User: The target is a predicted phage recombinase of the RecA/RadA family, from Actinomycetes.

Target sequence: MAKNVAFHEGLKVSLPVPNNTESGAPVKVGSLIGVTVTKEGQGGNPEGYASVWRHGAYDLPVTGAIASVGTPVYITSGNALTATATDNTLFGYALETKGSGAGVIRVALAQV

Starting minibinder sequence: SPEVEKKMRAFVRRFVEENGKGLSPNSVLYKIQASNDPEFNSLFDEFTGDGSDDGELQNAFLDLTMRVIREVLQ

Reply: All structures and binding effects discussed here are computed by a model, not measured.

User: What does L29Q do to the binder?

Reply: This variant is predicted to bind far better than the start and becomes the reference, on which further mutations build. Leu29, in binder helix 2, rests against target Ala80. Gln29 keeps that contact and adds a hydrogen bond to the backbone of target Gly78. Leucine's side chain cannot make that bond, which probably explains the gain.

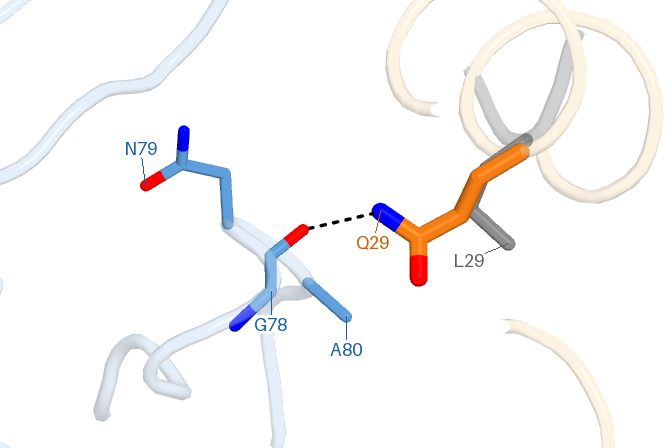
L29Q beside target Gly78, Asn79 and Ala80, with the old side chain gray, the new one orange and target residues blue. These views use one predicted model apiece and draw its polar contacts as dashes; the description keeps to bonds found in a majority of the models.

User: What about Q33F with N41V?

Reply: The pair comes out far behind the reference in the prediction. Binder Gln33 lies against target Pro61 and Ala102, and binder Asn41, in helix 3, hydrogen-bonds to the Ala102 backbone. The variant cannot be placed reliably on the target. Valine cannot keep that bond and phenylalanine may crowd the site, but their effects are not separable.

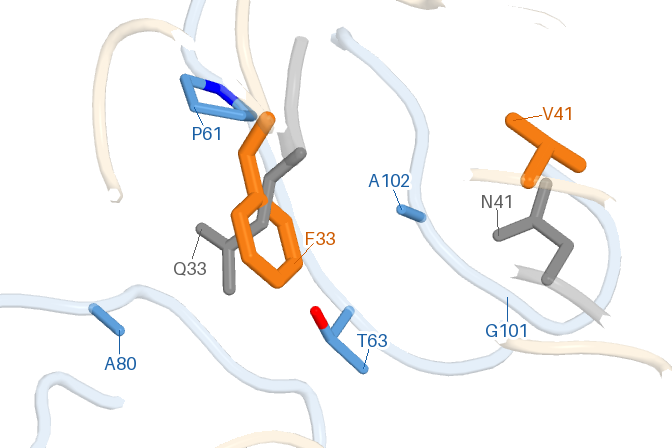
Q33F and N41V near target Pro61, Thr63 and Ala102.

User: How does G55S fare?

Reply: The predicted effect is positive, and Ser55 joins the reference. In binder helix 4, Gly55 only grazes target Thr84; serine brushes both Thr84 and Thr86, while binder Gln58 loses its hydrogen bond to target Thr82. These contacts do not explain the gain, though serine may steady the helix more than flexible glycine does.

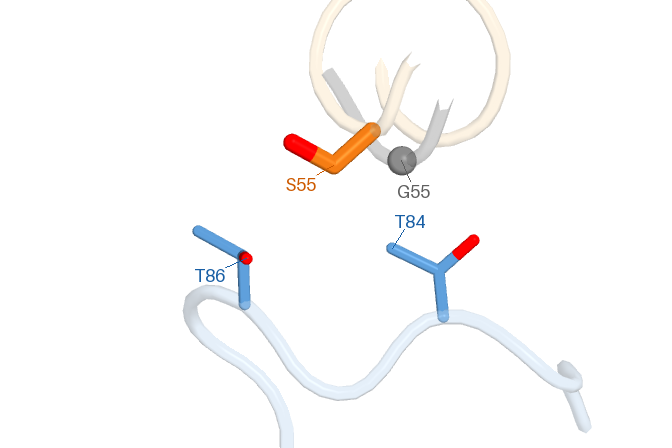
G55S beside target Thr84 and Thr86.

User: And F44Y?

Reply: It is expected to be a weaker binder, so Phe44 stays. From binder helix 3, phenylalanine sits against target Thr63 and Gly101. Tyrosine keeps both and also reaches target Ser100, so lost contact is not the cause. Its hydroxyl may be costly to bury without a hydrogen-bond partner.

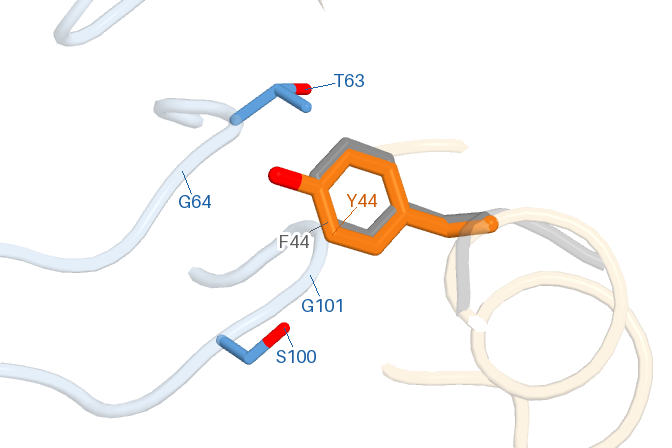
F44Y with target Thr63, Ser100 and Gly101.

User: What happens with S55Y?

Reply: This variant is predicted to bind far worse than the reference. Binder Ser55 lightly touches target Thr84 and Thr86, whereas tyrosine leaves no dependable bound arrangement. Since glycine and serine both fit, a large ring probably lacks room beside this target loop.

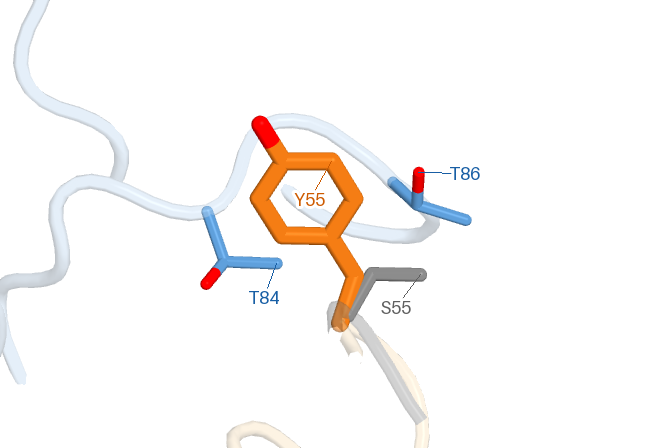
S55Y next to target Thr84 and Thr86.

User: How about Q29Y together with N41W?

Reply: The predicted effect is strongly negative. In the reference, binder Gln29 and Asn41 hydrogen-bond to the target backbone at Gly78 and Ala102, respectively. With both replaced, the binder's placement is uncertain. Bulky aromatics plausibly disrupt those bonds, though neither mutation is tested alone.

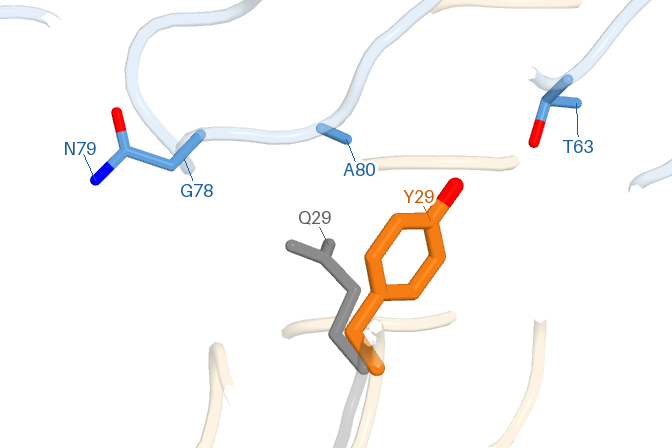
Q29Y near target Gly78, Asn79 and Ala80, with the variant overlaid on the reference pose.

User: What do S24Q and F44N do together?

Reply: They put the variant far behind in the prediction. Ser24, in a binder loop, touches target Asn20, and binder Phe44 covers target Thr63 and Gly101. No trustworthy complex emerges after the mutations. Losing the ring is a plausible cause, but this pair cannot show what Gln24 contributes.

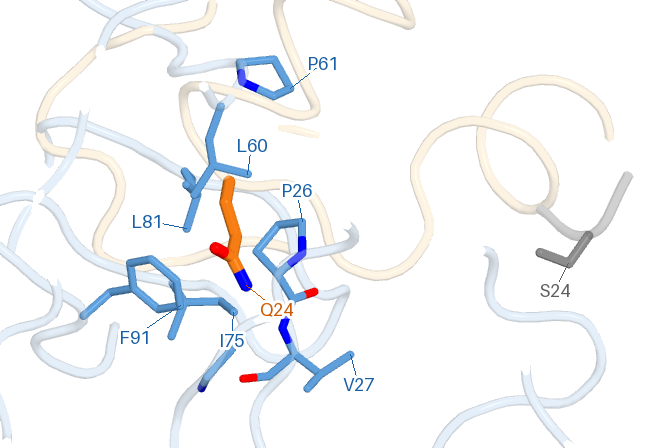
S24Q overlaid on the reference pose, with target residues including Pro26, Leu60 and Pro61.

User: And Q58F?

Reply: A much weaker binder is expected. Gln58, in binder helix 4, hydrogen-bonds to target Thr84, and with phenylalanine the model settles on no clear binding mode. A rigid, nonpolar ring cannot replace that bond and seems poorly suited to the threonine hydroxyls here.

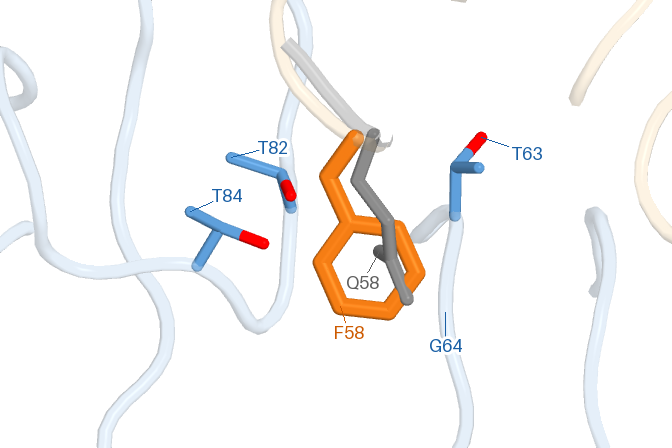
Q58F near target Thr63, Thr82 and Thr84.

User: What about N36V plus N59Y?

Reply: This combination is predicted to bind far worse. Binder Asn36 only skims target Ala102, but binder Asn59, in helix 4, hydrogen-bonds to target Asn88 and the backbone of Thr86. The new contacts cannot be read reliably. Asn59's larger role makes its replacement the likelier cause, though that is not isolated.

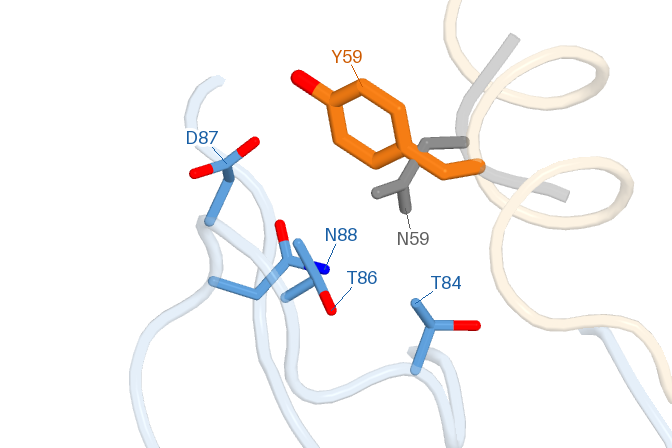
N59Y beside target Thr86, Asp87 and Asn88.

User: How does N36G with S42R compare?

Reply: It comes out ahead in the prediction, and both mutations enter the reference. In a binder loop, Gly36 gives up asparagine's faint touch on target Ala102. In binder helix 3, neither Ser42 nor Arg42 makes lasting contact with the target. The contacts leave the gain unexplained, and neither mutation can take the credit alone.

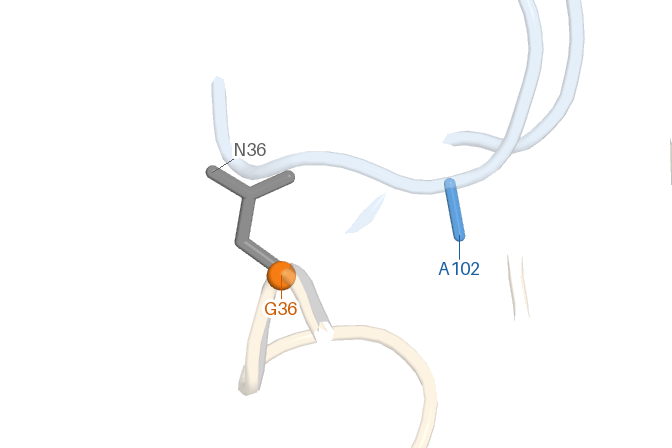
N36G near target Ala102.

User: What does N59D do?

Reply: Its predicted effect is large and negative. Binder Asn59 bonds to target Thr86 and Asn88, while the aspartate variant has no well-defined position on the target. Aspartate is similar in shape but cannot donate a side-chain hydrogen bond, and it brings negative charge near target Asp87. Either difference could matter.

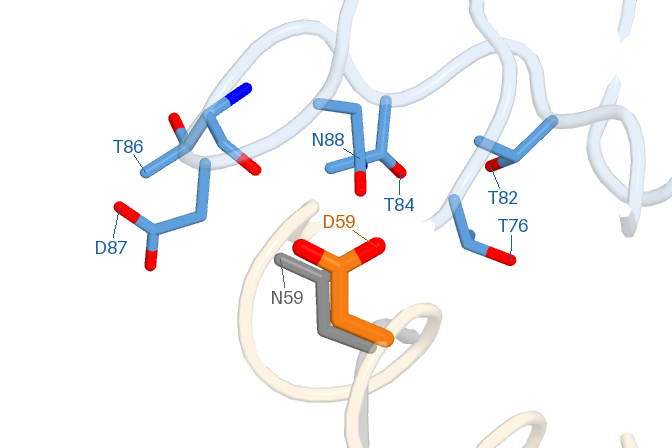
N59D overlaid on the reference pose, near target Thr86, Asp87 and Asn88.

User: And F44N by itself?

Reply: It is predicted to bind far worse, even without S24Q. Binder Asn44 hardly reaches target Thr63 and Gly101, where phenylalanine fits closely. Elsewhere, binder Gln33 gains hydrogen bonds to target Thr63 and the Leu81 backbone, and binder Ser55 to target Thr86, while binder Gln58 loses its bond to target Thr84. The new bonds apparently cannot make up for that loss and the missing ring.

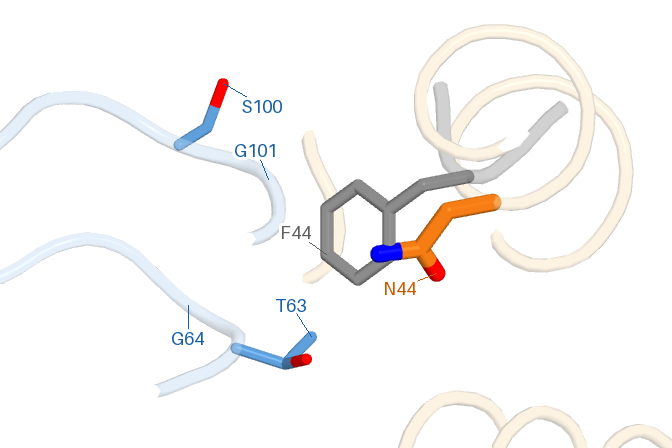
F44N with target Thr63, Ser100 and Gly101.

User: What about Q33I and F44P?

Reply: The variant is expected to be a far weaker binder. It replaces binder Gln33, against target Pro61 and Ala102, and binder Phe44, against target Thr63 and Gly101, and its bound structure is unresolved. Proline removes the aromatic surface and may distort helix 3; isoleucine's share is unknown.

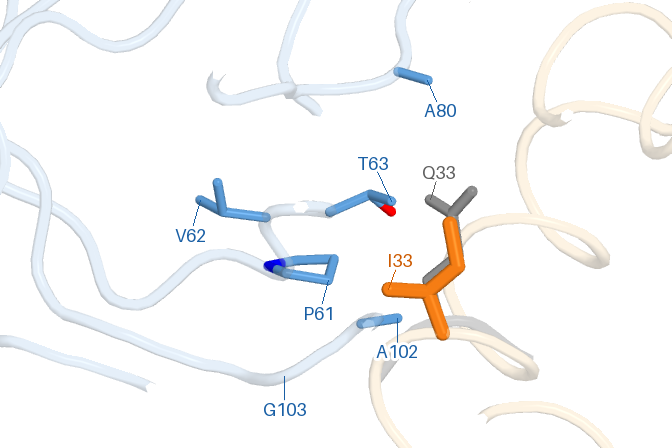
Q33I overlaid on the reference pose, beside target Pro61, Thr63 and Ala102.

User: How does Y30T do?

Reply: It falls behind the reference in the prediction. Tyr30, in binder helix 2, spans target Pro26 and Pro61, but threonine reaches only Pro61. Aromatic rings stack well on prolines, so the shorter side chain probably gives up useful packing.

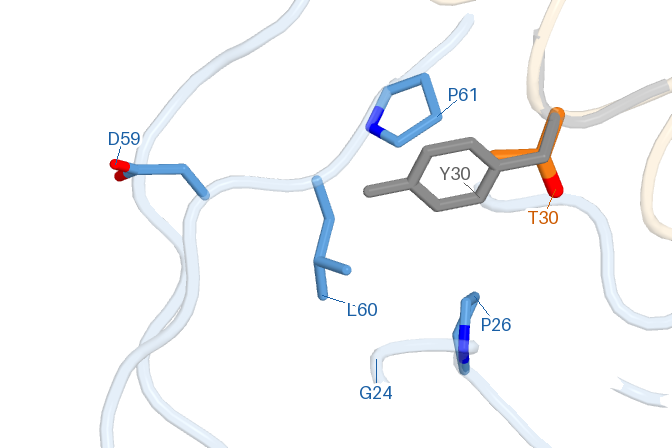
Y30T near target Pro26 and Pro61.

User: And Q58S with L62D?

Reply: Together they are predicted to bind much worse. Binder Gln58 bonds to target Thr84, and binder Leu62, a helical turn away, nestles against target Thr63 and Thr82. The variant yields no convincing complex. Serine may be too short for the bond, and aspartate would put charge into a packed spot; either or both could be responsible.

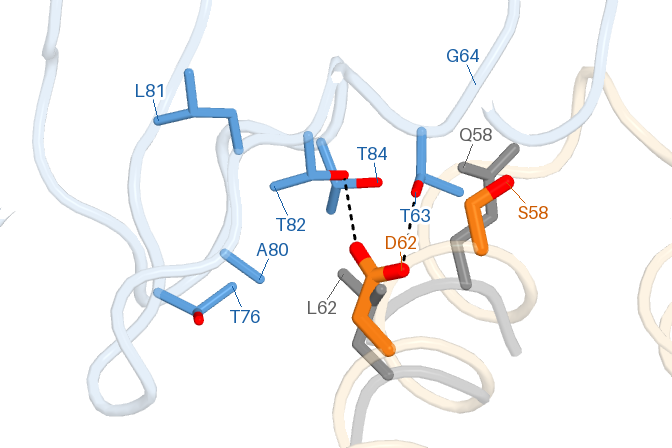
Q58S and L62D with target Thr63, Thr82 and Thr84.

User: What is the effect of D45Y?

Reply: The predicted effect is negative. Asp45, in binder helix 3, scarcely meets target Ser100, while tyrosine presses against it and bonds to its backbone. Binder Phe44 and Gly51 also gain contact with Ser100, and binder Gln33 bonds to target Thr63. However, binder Asn41 loses its packing against target Gly101, and binder Gln58 its bond to target Thr84. Those losses may outweigh the additions.

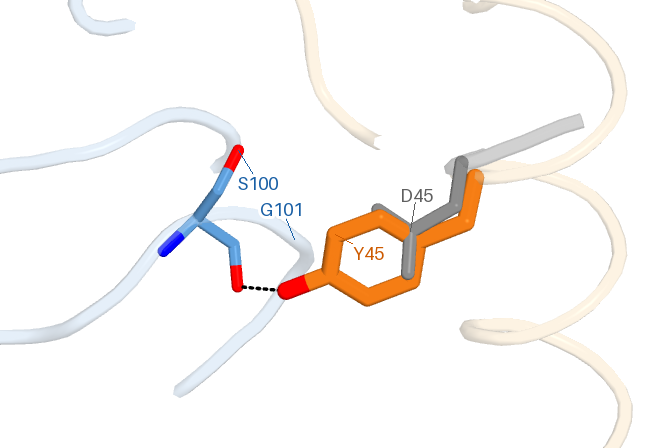
D45Y beside target Ser100 and Gly101.

User: How about Y30V with Q58K?

Reply: This pair comes out far behind in the prediction. Binder Val30 keeps target Pro61 but loses Pro26, and binder Lys58 merely brushes target Thr84 where glutamine forms a hydrogen bond. New bonds from binder Ser24 to the target Asn20 backbone and from binder Gln33 to target Thr63 apparently do not compensate. Both mutations may contribute.

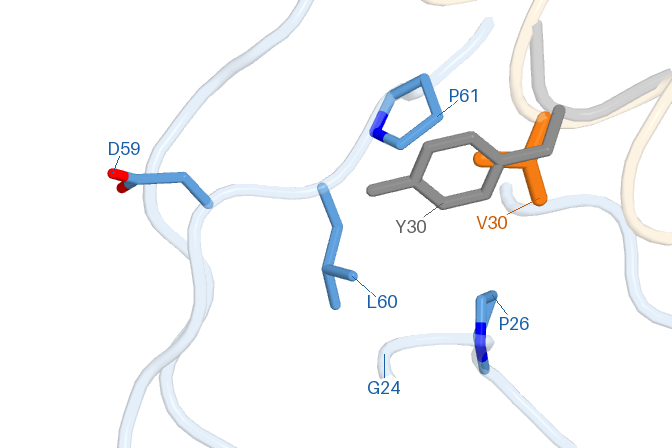
Y30V near target Pro26 and Pro61.

User: And N59H?

Reply: It is expected to be a much weaker binder. The bonds from binder Asn59 to target Thr86 and Asn88 give way to an uncertain placement. Histidine can form hydrogen bonds, but with different bulk and geometry. Taken with aspartate and tyrosine, it suggests that this loop needs both asparagine's size and its amide.

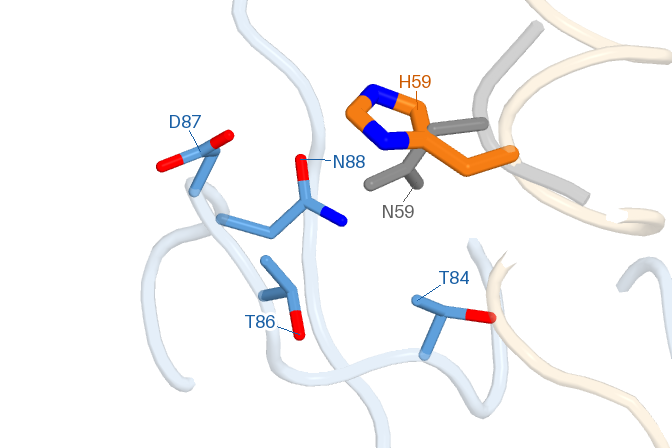
N59H beside target Thr86, Asp87 and Asn88.

User: Which design is best overall?

Reply: The reference carrying L29Q, N36G, S42R and G55S. It is predicted to bind far better than the start, and its interface is modelled with confidence.

Final sequence: SPEVEKKMRAFVRRFVEENGKGLSPNSVQYKIQASGDPEFNRLFDEFTGDGSDDSELQNAFLDLTMRVIREVLQ

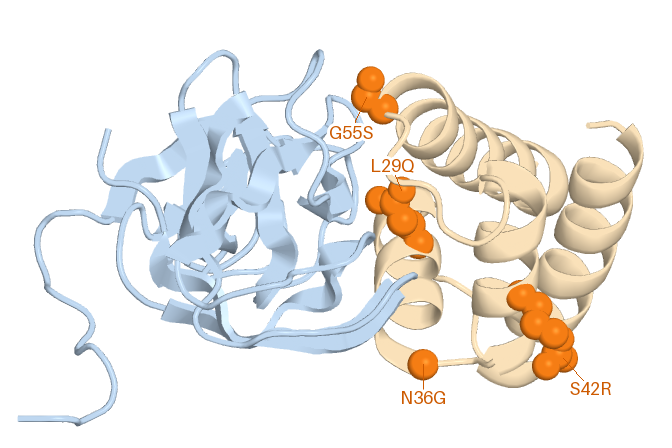
The final complex, with the target pale blue, the binder pale orange and side chains that differ from the start as orange spheres.

User: What does this target want from a binder?

Reply: The predictions favor neutral amides that hydrogen-bond to its loops: binder Gln29 to target Gly78, Gln58 to target Thr84, and Asn59 to target Thr86 and Asn88. They also favor aromatic packing, with binder Tyr30 across target Pro26 and Pro61, and Phe44 against target Thr63 and Gly101. Binder Ser24, Gln33, Asn41 and Leu62 seem worth keeping, although they are changed only in pairs. Small serine suits binder position 55, and Gly36 and Arg42 are favored together.

The predictions argue against shrinking the aromatics, adding a hydroxyl to Phe44, placing tyrosine at binder positions 45 or 55, and swapping the bonding amides for rings or charges. Added contacts do not ensure better predicted binding, especially when existing ones are lost.